Scientist: The target is a DUF5675 domain-containing protein from an uncultured Caudovirales phage.

Target sequence: MMIEMIRDMSLSYCTLGRIIINGKTFFTIERPWIPDAQAIGGRKGVSCIPLGEYRLDRHNGEAFQKVWALVNPSLGVYHLPQDVPTLQKPFARTACLIHPANFAHELRGCIAPGKNRAQDGAKQWMVSRSRDAVNEIRTLIGSALDVRITITDFQQRKTNELRIP

Starting nanobody, numbered sequentially like the target: DVQLQASGGGSVQAGGSLRLSCVASQNIDDFYFMGWYRQVPGSQRERVALILFFLPIFAGSVEGRFTISRDNAKNSIYLQMNNLKPEDSAVYYCRAKGDDPYWGQGTQVTVSS

Structure prediction before any mutation:
Amino acid sequence: MMIEMIRDMSLSYCTLGRIIINGKTFFTIERPWIPDAQAIGGRKGVSCIPLGEYRLDRHNGEAFQKVWALVNPSLGVYHLPQDVPTLQKPFARTACLIHPANFAHELRGCIAPGKNRAQDGAKQWMVSRSRDAVNEIRTLIGSALDVRITITDFQQRKTNELRIP
Amino acid sequence: DVQLQASGGGSVQAGGSLRLSCVASQNIDDFYFMGWYRQVPGSQRERVALILFFLPIFAGSVEGRFTISRDNAKNSIYLQMNNLKPEDSAVYYCRAKGDDPYWGQGTQVTVSS
């Protein structure tokens, strides 16, 4: 099963996007991309994870149950701390989950899906109905094995930028 | 080592309120999350509320009645318990999770009908 995630807007405080599963779309919010020269996976605690393809591992932790972790060790993203090679432990990303939340500042590298994209009273971008979105994603994934997600960005080129005088 | 000091338990009548506090011996930003569990005799501890940075998570039985907050300057978290019911009676334990788990000493909450 292949899931597509497209990041469509990068702001100073968040990254907005969408997940597409079986033709159904869910909006997403994440941290901004914050690179770190020593960490291919981005700056720990403050960055979203890199573009690329990830395996989805089922995750049942203390904070969140019946959710998924994105895993690609070649991008510095692991499921659990014990999966991280000793030399990579200061830099690696772990437990990068798809889980319920509304705002980027509630996340440390996880992805929050929602049924809607909105702005709050302070004009901050958010997703809403995040628990409903996670529940629907869970139903759509079902008991599938070998689930993968591809994270790409969608940059709309201005028509003027493509014209050569 | 990490120490967690819980306080604020007591006895109230149903419909009353209590506020629990937990003070950590270190900066609470060092944990993945903190929160509260509760236990009645003969049962396992159950999760009541967690706070992951600024994201609160509640058990269904307390959602809408309890709130959780943090104060980094005091290395503390708080559980505001409103509209208390007899089934909320338990020993409440502060929890912190970094690489290792930590528990505070329990504080008794008793709600009489």
């Amino acid at each position: 099963m292949m899931i597509e995630m497209i990041r469509d807007m990068s702001l100073s405080y968040c990254t907005l996007g969408r997940i597409i599963i079986n033709g159904k779309t869910f909006f997403t919010i994440e941290r901004p991309w914050i690179p770190d020269a020593q960490a291919i996976g981005g700056r720990k605690g403050v960055s979203c994870i890199p573009l690329g393809e990830y395996r989805l591992d089922r995750h049942n932790g203390e904070a969140f149950q019946k959710v998924w972790a994105l895993v690609n060790p070649s991008l510095g993203v692991y499921h659990l701390p014990q999966d991280v090679p000793t030399l990579q432990k200061p830099f690696a990303r772990t437990a990068c989950l798809i889980h319920p939340a509304n705002f980027a500042h509630e996340l440390r590298g996880c992805i929050a899906p929602g049924k809607n994209r909105a702005q709050d009273g302070a004009k901050q971008w958010m997703v809403s109905r995040s628990r409903d979105a996670v529940n629907e994603i869970r139903t759509l994934i079902g008991s599938a094995l070998d689930v993968r997600i591809t994270i790409t960005d969608f940059q709309q080129r201005k028509t003027n930028e493509l014209r050569i005088p | 080592d990490v120490q967690l000091q819980a306080s604020g338990g007591g006895s109230v009548q149903a419909g009353g309120s209590l506020r629990l506090s937990c003070v950590a011996s270190q900066n609470i930003d060092d944990f993945y999350f903190m929160g509260w569990y509760r236990q009645v005799p003969g049962s396992q501890r159950e999760r009541v509320a967690l706070i992951l940075f600024f994201l609160p998570i509640f058990a269904g039985s307390v959602e809408g009645r309890f709130t959780i907050s943090r104060d980094n300057a005091k290395n503390s978290i708080y559980l505001q318990m409103n509209n208390l019911k007899p089934e909320d009676s338990a020993v409440y334990y502060c929890r912190a999770k970094g690489d290792d788990p930590y528990w505070g000493q329990g504080t008794q909450v008793t709600v009489s009908s």

Colleague: Every structure and binding outcome here comes from a computed prediction, and none from an experimental measurement.

Scientist: Take L50V/I57P/R95S first. In the binder's CDR2, Leu50 rests on target Ala63, and Ile57 on target Ala63 and Phe64. In CDR3, Arg95 forms a salt bridge with target Glu62. Does this variant undermine what the binder already does well?

Colleague: Yes, severely, by prediction. It cannot be placed reliably on the target. Serine gives up the charge pair and proline constrains the backbone, so either could contribute. The starting design remains the parent sequence, the best so far.

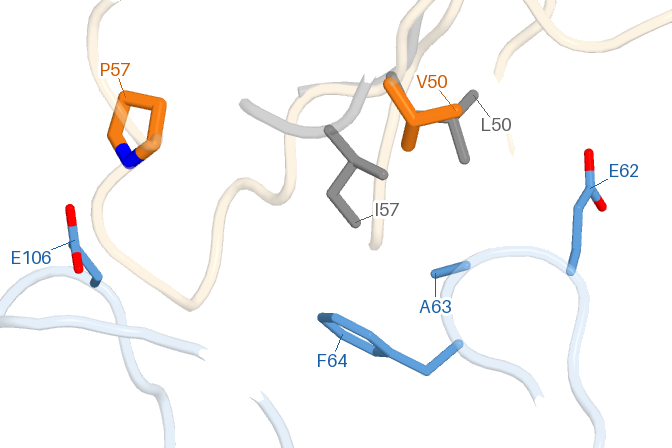
L50V and I57P laid onto the parent's pose near target Glu62, Ala63 and Phe64, with old side chains gray, new ones orange and target residues blue. Each close-up shows one of several predicted models, with close polar atoms joined by dashes; only those that persist from model to model count as bonds in the text.

Scientist: In CDR2, Leu52 touches target Ala63 and Phe64, and Leu55 touches target Ala101 and Glu106. CDR3's Asp99 has no steady partner. With L52Y/L55Y/D99E, should we expect improvement?

Colleague: Yes, improvement is expected, and this becomes the parent sequence. Tyr52 keeps the old contacts, Tyr55 adds target Phe64 and Pro100, and Glu99 reaches target Pro81 and pairs with Lys89. The binder's Tyr32 also gains a hydrogen bond to target Thr94, and its Phe53 meets target Leu107. Broad rings may cover this surface better, though the changes share the credit.

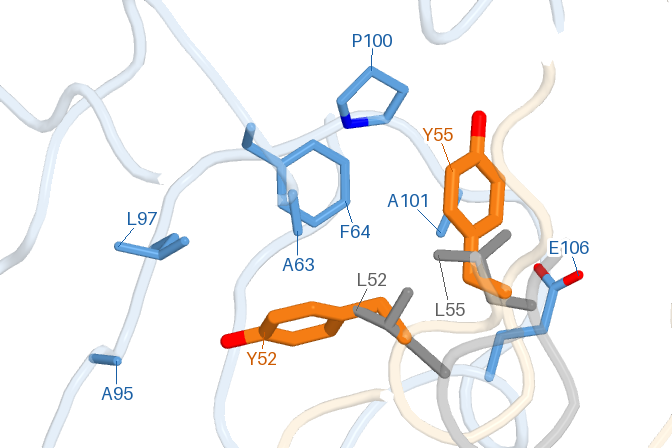
L55Y and L52Y beside target Ala63, Phe64, Pro100, Ala101 and Glu106.

Scientist: Tyr52 and Ile57 both lie against target Ala63 and Phe64, while Arg95 pairs with target Glu62. Does Y52L/I57Q/R95E make a better or a worse binder?

Colleague: A far worse one in prediction, with no dependable binding arrangement. Glu95 would probably repel target Glu62, and glutamine brings a polar group to a nonpolar patch.

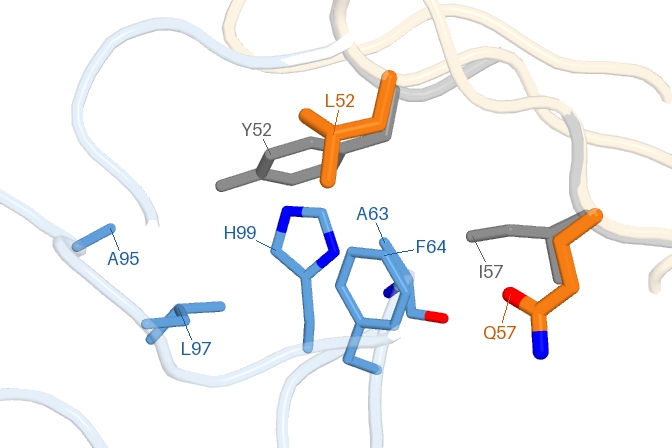
Y52L and I57Q laid onto the parent's pose near target Ala63 and Phe64.

Scientist: Y52L/Y55L/I57V changes those same CDR2 residues plus Tyr55, which spans target Phe64, Pro100, Ala101 and Glu106. Does it undermine the parent sequence?

Colleague: Yes, predicted binding weakens. Leu52 keeps only target Ala63, Val57 only target Phe64, and Leu55 loses target Pro100. The binder's Tyr32 also loses its contacts. The smaller side chains seem to leave the patch underfilled.

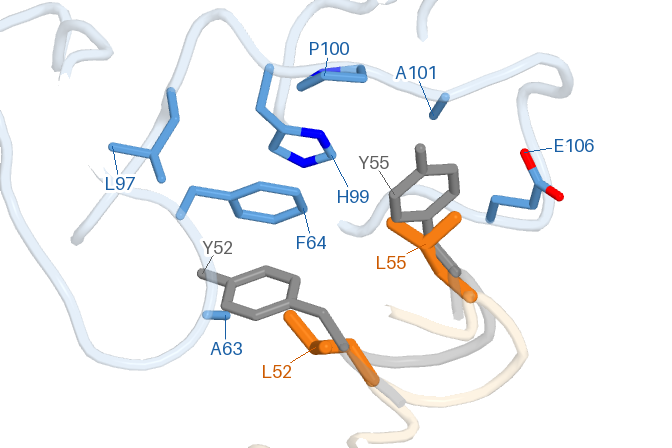
Y55L and Y52L beside target Ala63, Phe64, Pro100 and Glu106.

Scientist: CDR1's Phe33 sits against target Glu62 and Ala63, Tyr52 against target Ala63 and Phe64, and CDR2's Phe54 grazes target His105 and Glu106. Should we expect a gain from F33Y/Y52F/F54V?

Colleague: No, expect a steep decline. The prediction yields no trustworthy pose, so there are no contacts to show which change is responsible.

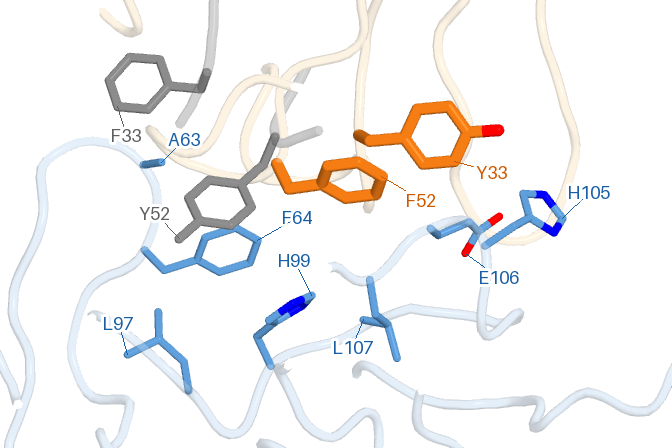
Y52F and F33Y with target Ala63, Phe64 and His99.

Scientist: CDR1's Tyr32 touches target Pro81 and hydrogen-bonds to Thr94, while Tyr52 and Ile57 cover target Ala63 and Phe64. Is Y32G/Y52F/I57F better or worse?

Colleague: Much worse, as modelled, and its placement is uncertain. A ring at 57 might crowd the patch, or glycine might loosen CDR1.

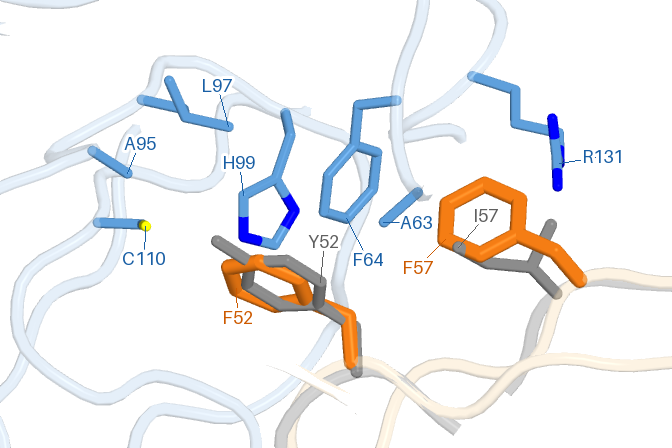
Y52F and I57F near target Ala63, Phe64 and His99.

Scientist: Does Y32E alone undermine the parent sequence, given Tyr32's contacts with target Pro81 and Thr94?

Colleague: No, it builds on it in the prediction, and becomes the new parent sequence. Glu32 gives up those contacts and only brushes target Arg108. A negative charge near that arginine may help, but the contacts don't really explain the gain.

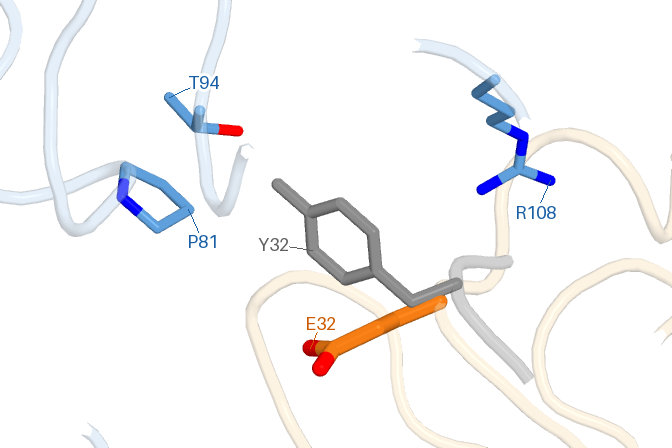
Y32E with target Pro81, Thr94 and Arg108.

Scientist: CDR2's Phe53 leans on target Leu107 and Arg108, Phe54 skims target His105 and Glu106, and CDR3's Pro101 has no steady contact. Should F53G/F54G/P101G improve the binder?

Colleague: Yes, improvement is expected, and all these changes carry into the parent sequence. Gly53 makes only glancing contact and Gly101 still has no steady partner, but Gly54 forms a backbone-to-backbone hydrogen bond with target Glu106. Losing the rings plausibly lets CDR2 settle closer, though no change is isolated.

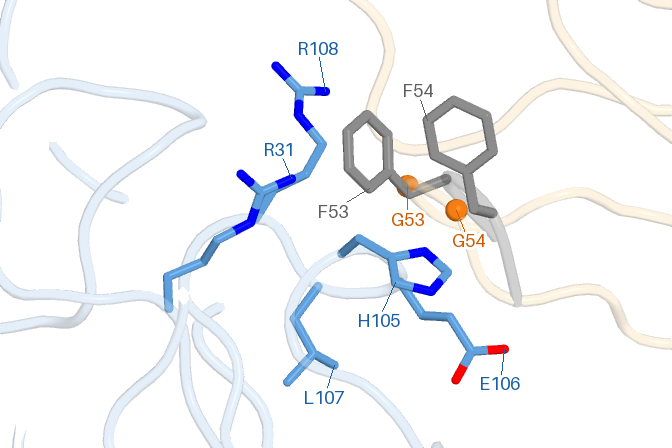
F53G and F54G beside target His105, Glu106, Leu107 and Arg108.

Scientist: In CDR1, Asp29's backbone hydrogen-bonds to target Arg108, Glu32 now grazes target Ala95, and Phe33 meets target Glu62 and Ala63. Better or worse with D29E/E32V/F33Y?

Colleague: Far worse, by prediction. Yet Glu29 adds a salt bridge to target Arg108, Tyr33 adds a hydrogen bond to target Glu62, and Val32 keeps the same light touch. These contacts don't account for the drop.

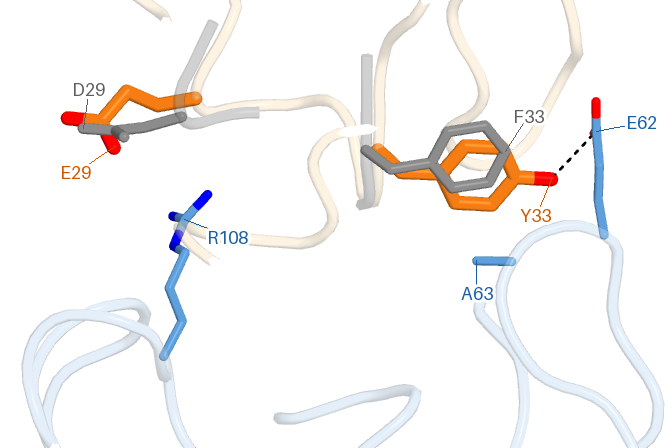
F33Y and D29E with target Glu62, Ala63 and Arg108.

Scientist: Tyr52 now contacts target Ala63, Phe64 and His99. Does Y52S undermine that?

Colleague: Yes, computed binding is weaker. Ser52 retains only target Phe64, and the binder's framework Arg47 loses its hydrogen bond to the backbone of target Ala63. A hydroxyl alone apparently cannot replace the ring's bulk.

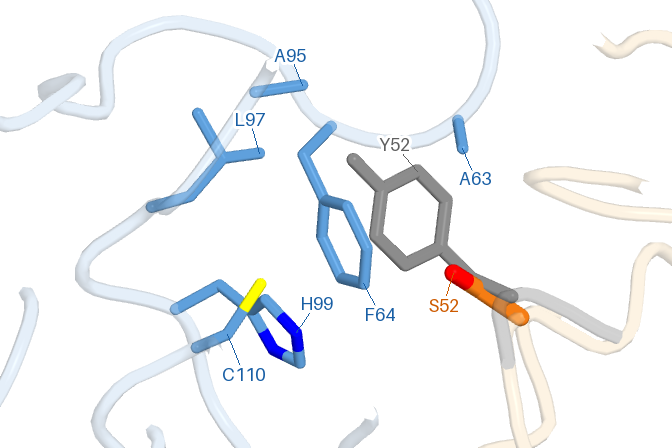
Y52S beside target Ala63, Phe64 and His99.

Scientist: Tyr52 and Ile57 share target Ala63 and Phe64. Tyr55 covers target Phe64, His99, Pro100, Ala101 and Glu106, bonding to that glutamate backbone to backbone. Should we expect improvement from Y52S/Y55F/I57V?

Colleague: No, expect a large decline. Ser52 and Val57 hold only target Phe64, and the binder's Arg47 again loses target Ala63. Phe55 loses target His99 and the backbone bond. The extra changes seem to compound the cost of Ser52.

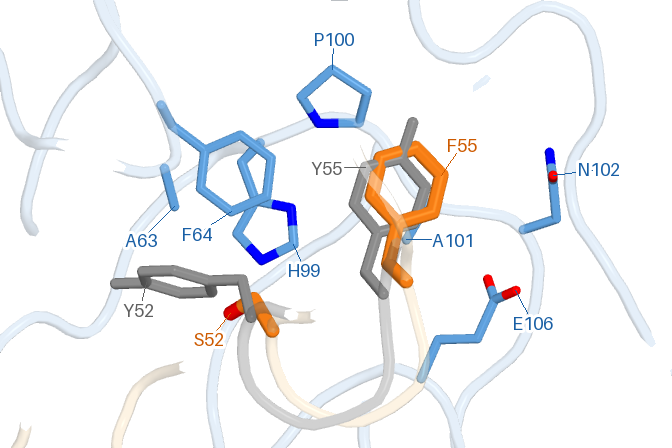
Y55F and Y52S near target Ala63, Phe64, His99 and Glu106.

Scientist: Asp29's backbone binds target Arg108, Leu50 touches target Ala63, and Glu99 contacts target Pro81 and Lys89. Which way does D29T/L50M/E99D move the binder?

Colleague: Toward weaker predicted binding. Thr29 and Met50 keep their contacts, but the shorter Asp99 loses the salt bridge to target Lys89, and the binder's Phe33 slips off target Ala63. Either loss might matter.

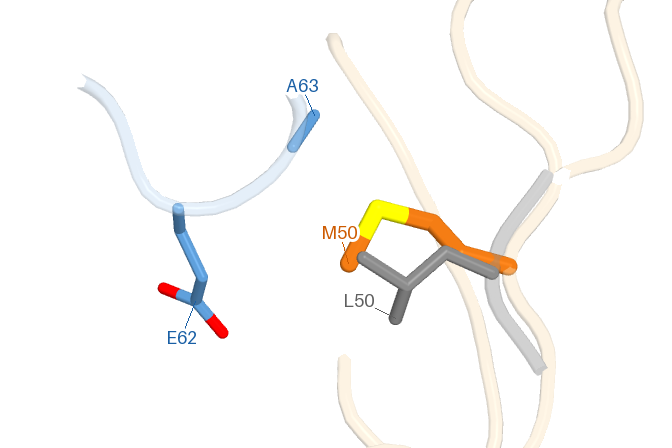
L50M beside target Glu62 and Ala63.

Scientist: Phe33 rests on target Glu62 and Ala63, Gly53 skims target Glu106 and Arg108, and Gly54 bonds to target Glu106's backbone. Does F33L/G53A/G54R undermine the parent sequence?

Colleague: Yes, in the prediction it does. Ala53 touches target Arg108 and Arg54 touches target Glu106, but the backbone bond disappears. The binder's Leu33 and Leu50 both lose target Ala63, and its Glu99 loses target Pro81. The new side chains may shift how the binder sits.

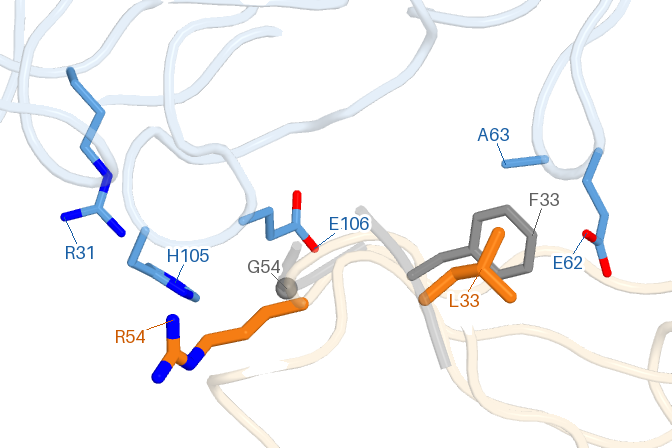
F33L and G54R with target Glu62, Ala63, His105 and Glu106.

Scientist: Glu99 touches target Pro81 and pairs with target Lys89. Should we expect a gain from E99T?

Colleague: No, expect no meaningful change, so the parent sequence stays. Thr99 keeps target Pro81 without the salt bridge. That bridge therefore looks dispensable, and its loss is a doubtful explanation for the earlier decline with Asp99.

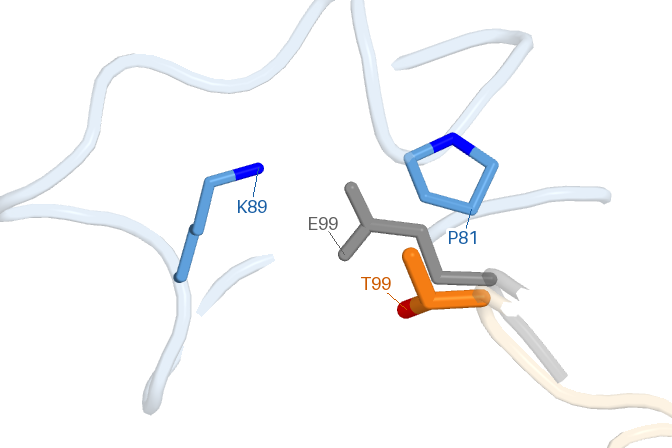
E99T beside target Pro81 and Lys89.

Scientist: D29I/F33A/Y52F changes Asp29 at target Arg108, Phe33 at target Glu62 and Ala63, and Tyr52 at target Ala63, Phe64 and His99. Better or worse?

Colleague: Worse, as computed. Ile29 keeps the backbone bond, and Phe52 keeps its contacts while adding target Leu97. But Ala33 has no steady contact, and the binder's framework Glu63 loses its salt bridge to target Arg131. The missing ring at 33 is a plausible cause, though not an isolated one.

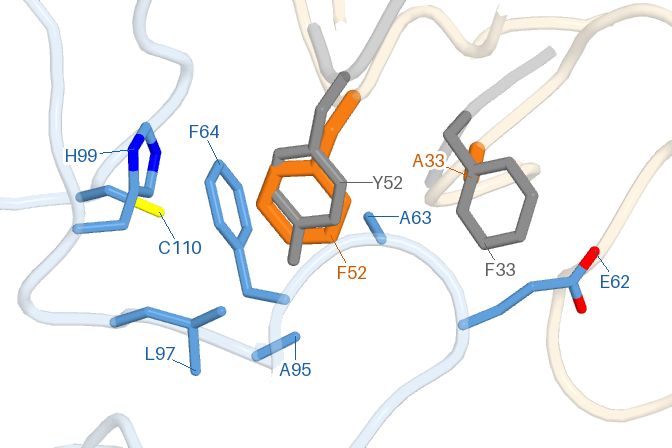
Y52F and F33A near target Glu62, Ala63, Phe64, Leu97 and His99.

Scientist: CDR1's Phe31 bonds through its backbone to target Arg108, Tyr55 spreads across target Phe64, His99 to Ala101 and Glu106, and Ile57 meets target Ala63 and Phe64. Does F31L/Y55K/I57T undermine this?

Colleague: Yes, the predicted loss is large, and no convincing pose emerges. Charged lysine and small, polar threonine probably suit this largely nonpolar surface poorly.

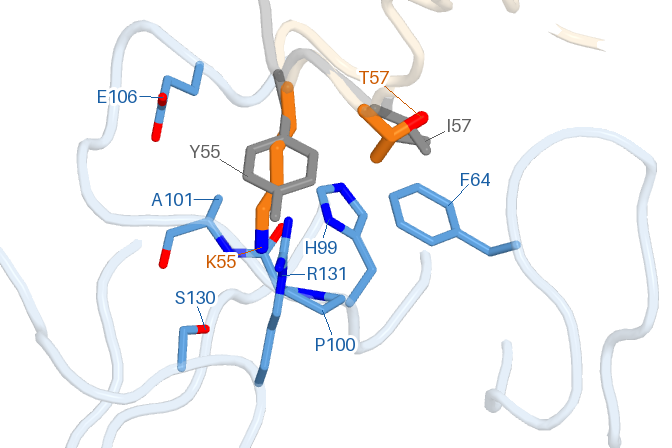
Y55K and I57T laid onto the parent's pose near target Phe64, His99, Pro100 and Glu106.

Scientist: With F33Y alone, where Phe33 meets target Glu62 and Ala63, should we expect improvement?

Colleague: No, expect a sharp decline. Tyr33 keeps those contacts and adds a hydrogen bond to target Glu62, so the contacts don't explain it. Perhaps the hydroxyl disturbs a glutamate already engaged by the binder's Tyr37, Arg47 and Arg95. This change could also account for much of the loss in the earlier variants containing it.

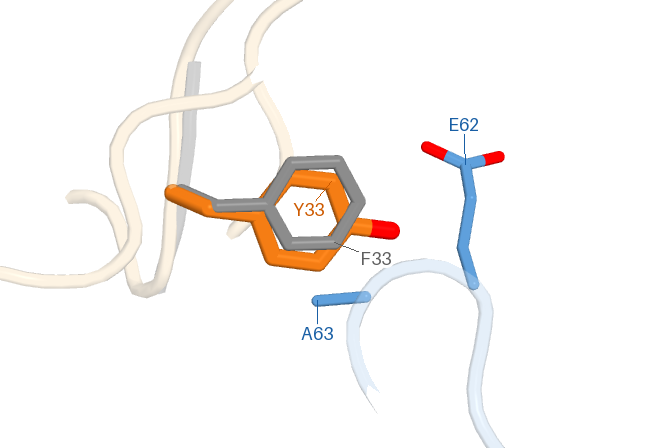
F33Y beside target Glu62 and Ala63.

Scientist: Tyr52 covers target Ala63, Phe64 and His99, Gly53 lies lightly against target Glu106 and Arg108, and Glu99 meets target Pro81 and Lys89. Is Y52L/G53K/E99M better or worse?

Colleague: Far worse in prediction. Leu52 holds only target Phe64, and Met99 only target Pro81. Lys53 touches target Glu106 and Arg108 but brings positive charge close to target Arg31 and Arg108, while the binder's Gly54 loses its backbone bond. Repulsion and reduced packing probably combine.

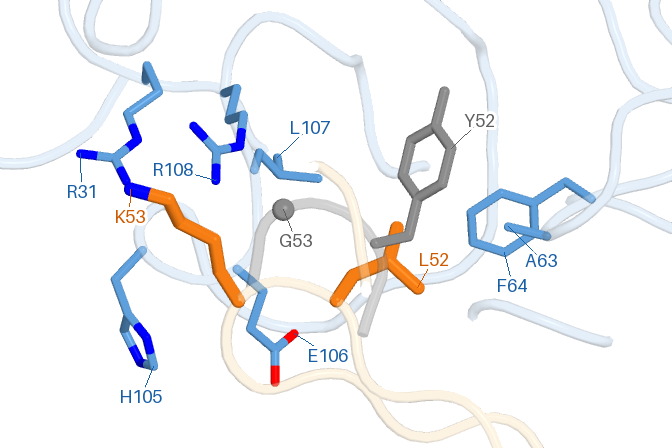
Y52L and G53K near target Arg31, Ala63, Phe64, Glu106 and Arg108.

Scientist: Which design comes out best overall?

Colleague: The parent sequence carrying Y32E/L52Y/F53G/F54G/L55Y/D99E/P101G. It is predicted to bind far better than the start, with a confidently modelled interface.

Its sequence is: DVQLQASGGGSVQAGGSLRLSCVASQNIDDFEFMGWYRQVPGSQRERVALIYGGYPIFAGSVEGRFTISRDNAKNSIYLQMNNLKPEDSAVYYCRAKGEDGYWGQGTQVTVSS

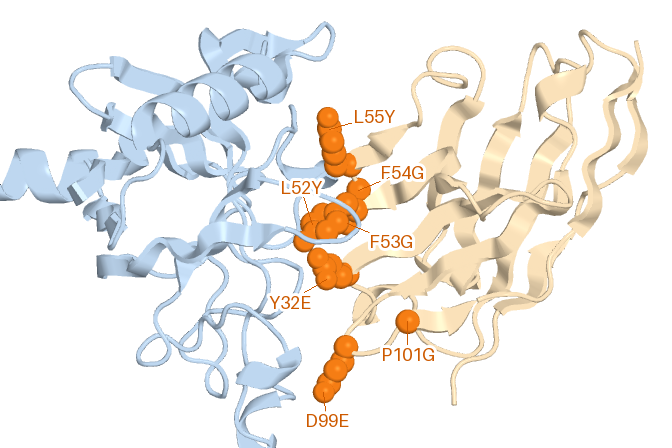
The whole final complex, with the target pale blue, the binder pale orange and side chains that differ from the start as orange spheres.

Scientist: What does this target want from a binder?

Colleague: The predictions favor broad nonpolar coverage of target Ala63, Phe64 and His99 to Ala101, supplied by the binder's Tyr52 and Tyr55 alongside Leu50 and Ile57. Around target Glu62, they favor phenylalanine at binder position 33, with Tyr37, Arg47 and Arg95 as polar partners. Evidence for Leu50, Ile57 and Arg95 comes only from combined changes, and Tyr37 and Arg47 are never varied.

Near target Glu106 and Arg108, backbone hydrogen bonds from binder positions 29, 31, 54 and 55 carry the contact, with glycines favored at 53 and 54. Glutamate beats tyrosine at 32, while 99 accepts glutamate or threonine. The predictions argue against tyrosine at 33, shrinking the side chains over target Phe64, and probably added positive charge beside target Arg108. An extra hydrogen bond or salt bridge does not by itself mean better predicted binding.